# A helical minibinder against a Chloroflexota 4Fe-4S domain-containing protein

The starting design is a 75-residue minibinder that lays its first helix across the strands of its target, a 4Fe-4S domain-containing protein from Chloroflexota. All structures and outcomes here come from computational modelling and interface scoring, not from experiment.

Target sequence: MLIEDYEIELFTPPWNPGGNRFAVRARFATNISKVLPYLNAVLPDAHYVPEMNTLMLKRGSLLIAFHPYEIAITDAPDRQEAERQLKPLIDLVNQTWQNRQEITPRLQSRPRPTHLAIYKLLPRTNCRQCGEATCYIFATKLMLSLKELEQCTPLFEPEYAAQFSALREMLTA

Starting binder: MSEFDWMKMGFKFMAMKDPKEYSIEELERQIKYIEKMIRELRSKGNLSEEERELLEKALERLEKLEREYERQKNQ

Modelled complex:
């Protein structure tokens, strides 16, 4: 196993003066940086930052980071939930490392849509049928999950079928 | 998750540690990362309130990291 022993620390994050959010970290002696490209391959919703030797992901309200000597969880609504999630993450690291020969590692961060990339695929007519003043604002709100793609009704026209399909794939990936 | 959401998340995990917990090599990485974050925010021109708050916090954090880096180099 890559991680055999770890120590748990529970704390309140410094950005939360109200005290209603909690954090935990599991600290261990083994540098797990080498597993991160494999985790990046098997976790399509993760964000891998190779220059920081860090992989991040979100599970509900929980913010999770894998660091070289530490796994951290923050923004948890209670301490028990945060602590409970550490063991499955440790197990995931160990299982991913055990099975690494069957995994093609992803050495770079996955591309993610920017509001500009979304905007280039929209009709850009500024027709306001979605309720936004411009397609640029709509793209930004799509990126932030404040609007749904289907609210751009011109996308249902046959001339936009390829763009609509590309946007669906981009926004669900 | 947007580029900005990931930037905020990265900053949160960075801010969980006291700069004294980092080695000189880790401090160099942290400084480069936060300098990149600051440049990206400044290049947008018209920042939302949330983006402005993150920029202010990033500048404060950079100062702390640079102070600790200089402290360790002078040992």
């Amino acid at each position: 196993m890559l991680i055999e022993d770890y120590e748990i620390e529970l704390f309140t994050p410094p950005w939360n003066p109200g005290g209603n959010r909690f954090a935990v970290r599991a600290r261990f002696a083994t540098n797990i940086s080498k597993v991160l490209p494999y985790l990046n391959a098997v976790l399509p919703d993760a964000h891998y930052v190779p220059e920081m030797n860090t992989l991040m992901l979100k599970r509900g309200s929980l913010l999770i980071a894998f660091h070289p000597y530490e796994i951290a969880i923050t923004d948890a609504p209670d301490r028990q939930e945060a602590e409970r999630q550490l063991k499955p993450l440790i197990d995931l690291v160990n299982q991913t490392w055990q099975n690494r020969q069957e995994i093609t590692p992803r050495l770079q961060s996955r591309p993610r849509p920017t509001h500009l990339a979304i905007y280039k695929l929209l009709p850009r007519t500024n027709c306001r049928q979605c309720g936004e003043a411009t397609c640029y604002i709509f793209a930004t709100k799509l990126m932030l999950s404040l609007k749904e793609l289907e609210q751009c009704t011109p996308l249902f026209e046959p001339e936009y079928a390829a763009q609509f399909s590309a946007l669906r794939e981009m926004l669900t990936a | 998750m947007s580029e900005f959401d990931w930037m905020k998340m990265g900053f949160k995990f960075m801010a969980m540690k006291d700069p004294k917990e980092y080695s000189i090599e880790e401090l160099e990485r942290q400084i480069k990362y936060i300098e990149k974050m600051i440049r990206e925010l400044r290049s947008k021109g018209n920042l939302s309130e949330e983006e402005r708050e993150l920029l202010e916090k990033a500048l404060e954090r950079l100062e702390k990291l640079e102070r600790e880096y200089e402290r360790q180099k002078n040992q």

Along helix 1, binder W6, M9 and F13 cover a largely hydrophobic surface around target M56 and L63. Binder K12 and M16 lean on target W15 in a nearby loop, and K12 also pairs with target D75. From helix 2, binder Q30 and Y33 rest against target M52. Each round alters the current lead, initially this design, and is compared with it.

## A binder loop and the face of helix 1

Round 1, N46S, leaves the ranking essentially unchanged. Neither asparagine nor serine at this loop position makes a lasting contact with the target, and the change is not kept.

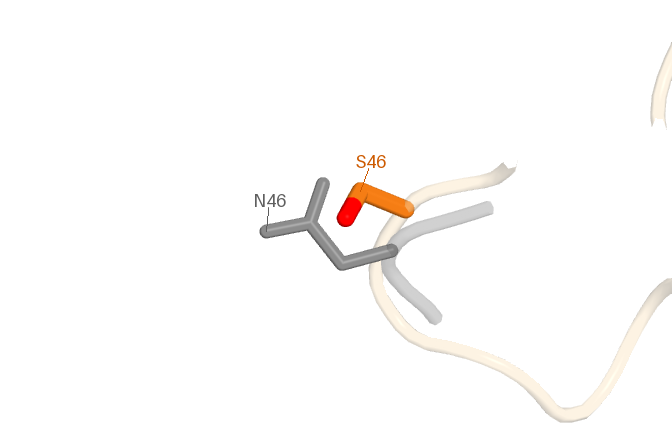
Binder N46S has no target residue near enough to draw; throughout the close-ups, old side chains are gray, new ones orange and target residues blue. The close-ups each come from a single predicted structure, whose polar contacts are dashed; the discussion ignores those that don't recur across predictions.

Round 2, A15P, is predicted to destabilize the complex. The alanine only grazes target P14 and W15, and proline loses even that. The binder shifts, gaining contacts with that loop while its M9 leaves target M56 and its M16 leaves target F11. Proline lacks a backbone NH and probably disturbs helix 1.

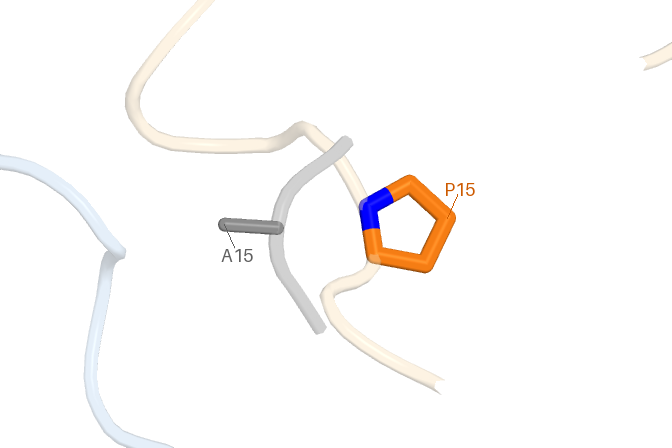
Binder A15P, with the old binder laid onto the new pose and no target residue close enough to show.

With M9E in round 3, predicted binding is much weaker. The methionine lies against target M56, L57 and L63, whereas glutamate keeps only L63 and comes close to target D75. The likely cost is twofold: lost hydrophobic packing and repulsion between two carboxylates.

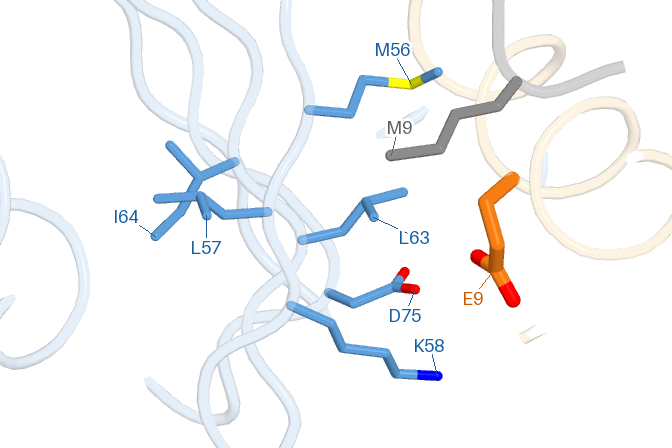
Binder M9E with target M56, L57, K58, L63, I64 and D75.

In round 4, F13M ranks worse. Methionine reaches the same target residues as phenylalanine (M56, L63, I64, A65, A72 and T74), although binder W6 slips off target M56 and L57. A flexible chain presumably fills this site less well than a flat, rigid ring.

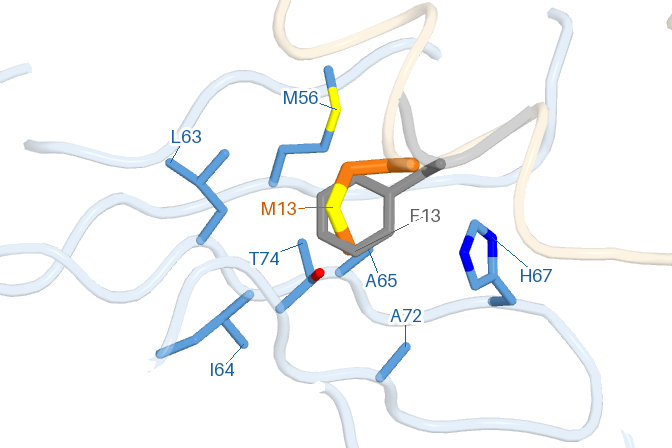
Binder F13M among target M56, L63, I64, A65, H67, A72 and T74.

Round 5 combines K12H/F13N and underperforms badly in silico. No reliable binding mode emerges, so there are no new contacts to read. The pair removes both the lysine that pairs with target D75 and the ring that covers the strands, and their effects cannot be separated.

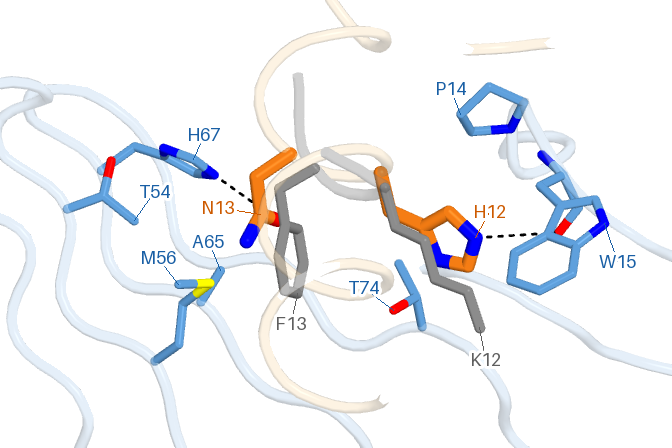
Binder K12H/F13N with target P14, W15, T54, M56, A65, H67 and T74.

## The binder's N-terminus and the rim near target M52

For M1K/R29L in round 6, predicted affinity is lower. Binder position 1 still lies against target K58, but now brings a positive charge to it. On helix 2, L29 settles on target M52, which the arginine only brushed, while binder Q30 loses that contact. Repulsion is a plausible cause, though neither change is tested alone.

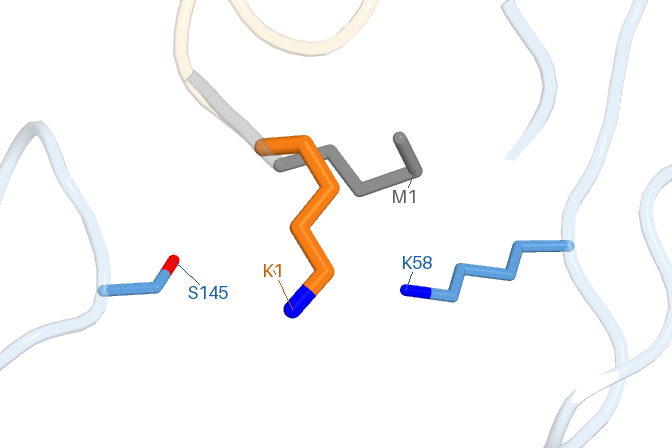
Binder M1K beside target K58 and S145.

Round 7, S2N, ranks about level with the current lead. Serine skims target M143 and L144; asparagine rests more fully on L144, but the salt bridge from binder E3 to target R112 disappears. The change is not carried forward.

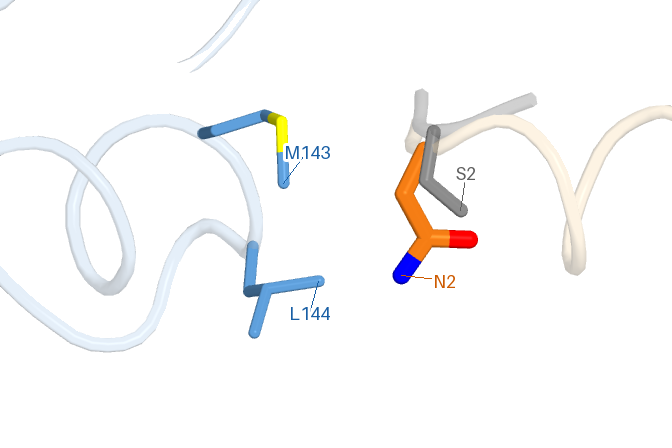
Binder S2N near target M143 and L144.

G10K, in round 8, weakens predicted binding. Glycine hardly meets target M56, while lysine extends over both M52 and M56, and the E3 bridge is again absent. There is room for a side chain here, but a charged one may be a poor match for two methionines.

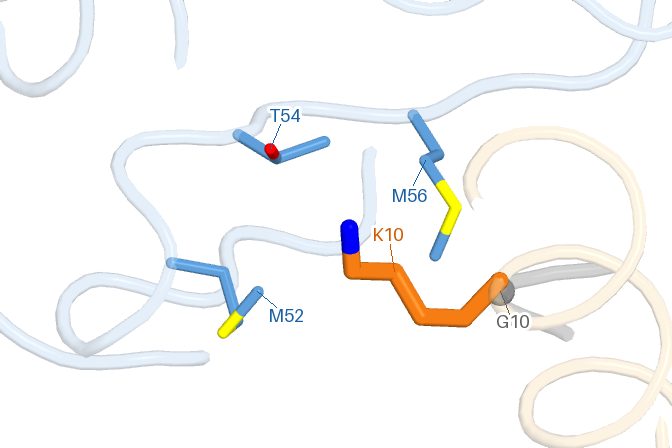
Binder G10K with target M52, T54 and M56.

## The strand surface and its edges

Round 9, F13Y, ranks far worse. The phenylalanine's well-defined seat gives way to a complex that cannot be modelled with confidence. Tyrosine adds only a hydroxyl, which suggests that the site around target A65 and A72 lacks either the space or a hydrogen-bond partner for it.

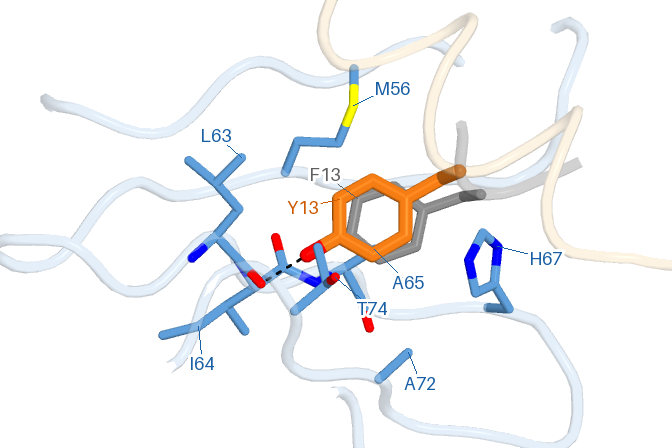
Binder F13Y among target M56, L63, I64, A65, H67, A72 and T74.

Round 10 tries F13Y/Q30D, and predicted affinity is far lower. Again the binder finds no dependable placement. Its Q30 normally touches target M52, but F13Y alone produces the same outcome, so little can be learned about the aspartate.

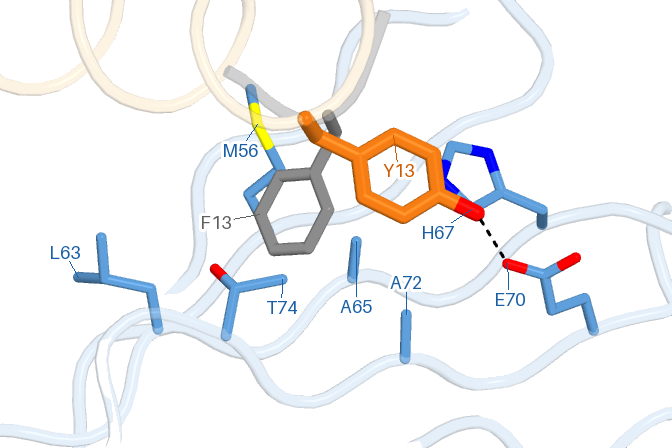
Binder F13Y with target M56, L63, A65, H67, E70, A72 and T74.

A15M in round 11 makes no appreciable difference in silico. Despite its length, methionine skirts target P14 and W15 just as alanine does, and the E3 bridge drops out. The starting design remains the current lead.

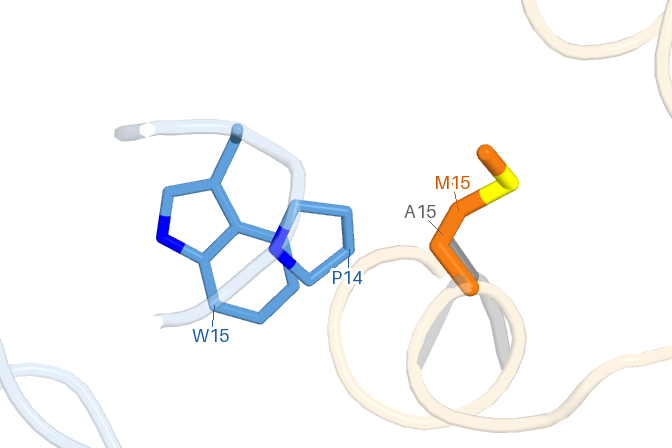
Binder A15M next to target P14 and W15.

Round 12, G10F/A15Q, is predicted to stabilize the complex and becomes the current lead. Binder F10 covers target M52, T54 and M56, where glycine offered almost nothing, and Q15 now leans on target W15. Binder R29 also gains target M52, while E3 and W6 both let go of target R112. An uncharged ring plausibly suits the methionines better than lysine did, but the credit belongs to the pair, since neither change is isolated.

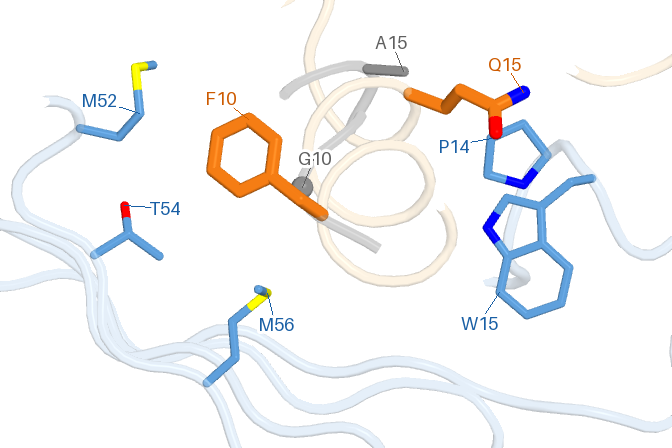
Binder G10F/A15Q with target P14, W15, M52, T54 and M56.

## The contacts around target L63, D75 and M52

In round 13, M9I outperforms the current lead in silico and joins G10F/A15Q in the new one. Isoleucine keeps target M56 and L63 but gives up L57, and binder E21 loses its salt bridge to target R25. The contacts alone do not explain the gain; perhaps a compact, branched side chain fits with less loss of freedom.

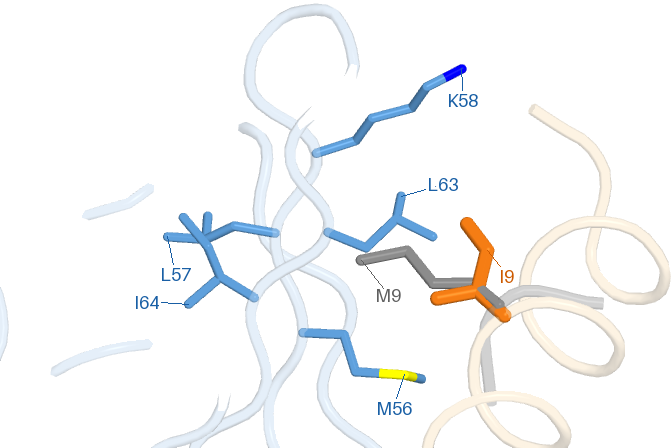
Binder M9I with target M56, L57, K58, L63 and I64.

Round 14, K12N, is predicted to destabilize the complex severely. Asparagine still touches target W15 but cannot reproduce the lysine's salt bridge to target D75. Binder I9 also leaves target M56, and binder M16 leaves target T74. The charge pair appears to help hold the whole helix in place.

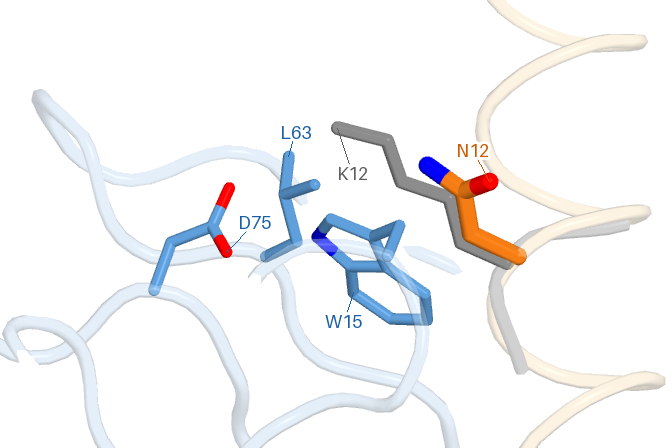
Binder K12N with target W15, L63 and D75.

With I9V in round 15, predicted affinity is about the same. Valine meets target M56 and L63 as isoleucine does, so the extra carbon seems dispensable. The current lead keeps I9.

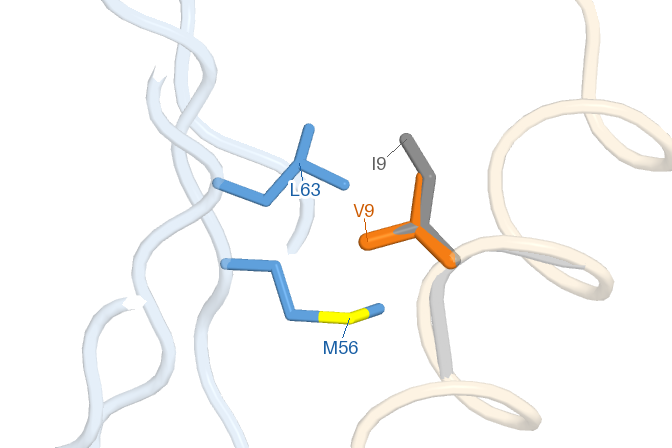
Binder I9V against target M56 and L63.

Round 16, Y33S on helix 2, ranks worse. Serine still reaches target M52, but offers much less surface than the tyrosine ring. Binder I9 loses target M56 and binder F10 loses target T54, suggesting that the ring also supports the seating of helix 1.

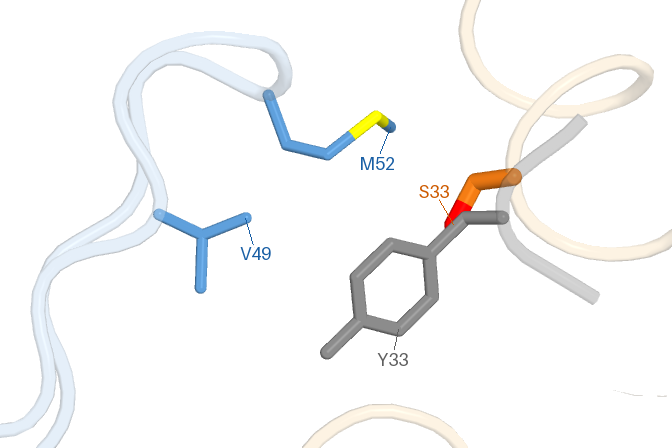
Binder Y33S near target V49 and M52.

K12M/E21A, in round 17, makes predicted binding far weaker. The model yields no trustworthy arrangement of the two chains. In the current lead, binder K12 pairs with target D75 and binder E21 now pairs with target R27, and both charges are removed here. Round 14 makes the lysine the likelier cause, though E21A is never tested alone.

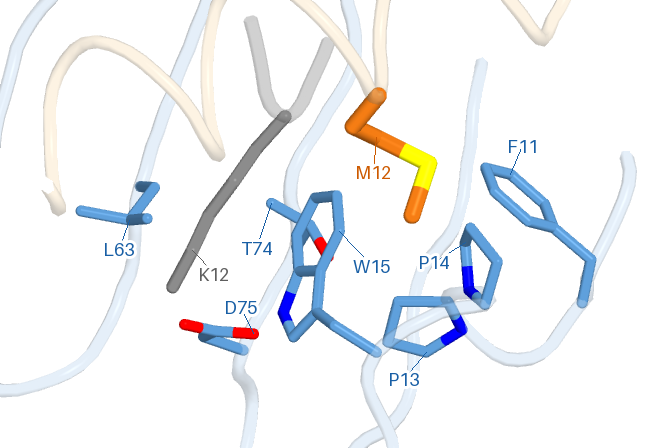
Binder K12M with target F11, P13, P14, W15, L63, T74 and D75.

In round 18, I9F underperforms in silico. The ring keeps target L63 but trades M56 for K58, and binder M16 comes off target T74. A new salt bridge from binder K36 to target E51 does not compensate. Phenylalanine is probably too bulky for the spot that isoleucine and valine occupy.

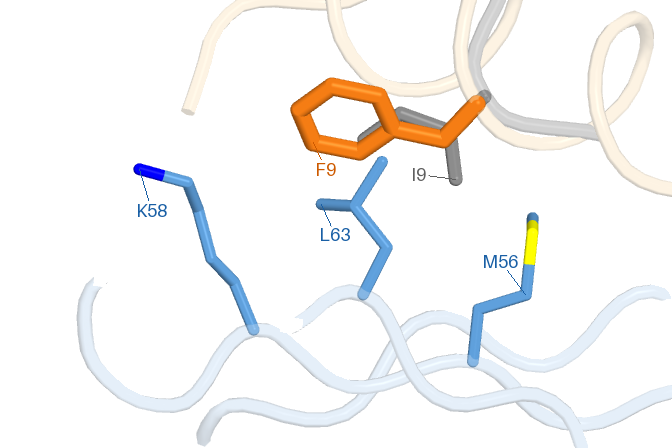
Binder I9F with target M56, K58 and L63.

## The resulting interface

The best design overall is the one from round 13, carrying M9I/G10F/A15Q. It ranks better than the start, and its interface is predicted with confidence.

Final binder: MSEFDWMKIFFKFMQMKDPKEYSIEELERQIKYIEKMIRELRSKGNLSEEERELLEKALERLEKLEREYERQKNQ

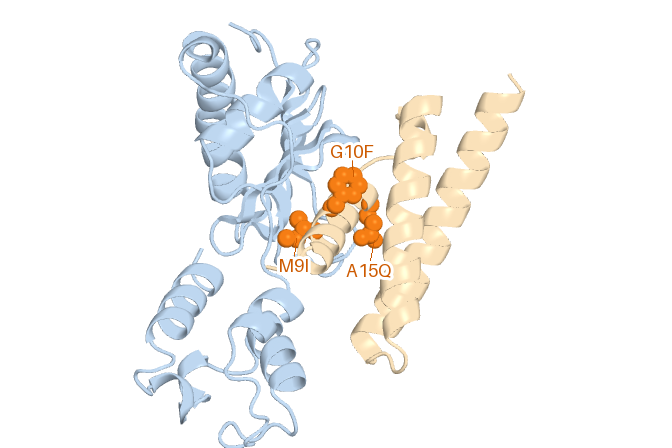
The whole final complex, with the target pale blue, the binder pale orange and the side chains that differ from the start as orange spheres.

## What this target wants

The predictions favor a hydrophobic helix face over target M56 and L63, with a positive charge beside it. Binder position 13 wants phenylalanine: methionine falls short, and tyrosine far more so. Position 12 wants lysine, lying against target W15 and pairing with D75; every design without it ranks far worse. Position 9 does best with a compact, branched hydrophobe, either isoleucine or valine.

Around this core, the models favor binder F10 over the target's methionines together with Q15 against target W15, and the ring of binder Y33 on target M52. Binder W6 and M16 flank the core but are never varied. Binder positions 2 and 46 tolerate the polar changes tried, and the bridge from binder E3 to target R112 appears expendable.

The predictions argue against an acid or a bulky ring at binder position 9, lysine at 10, proline at 15 and a small polar residue at 33. More tentatively, they also discourage a positive charge at binder position 1, next to target K58.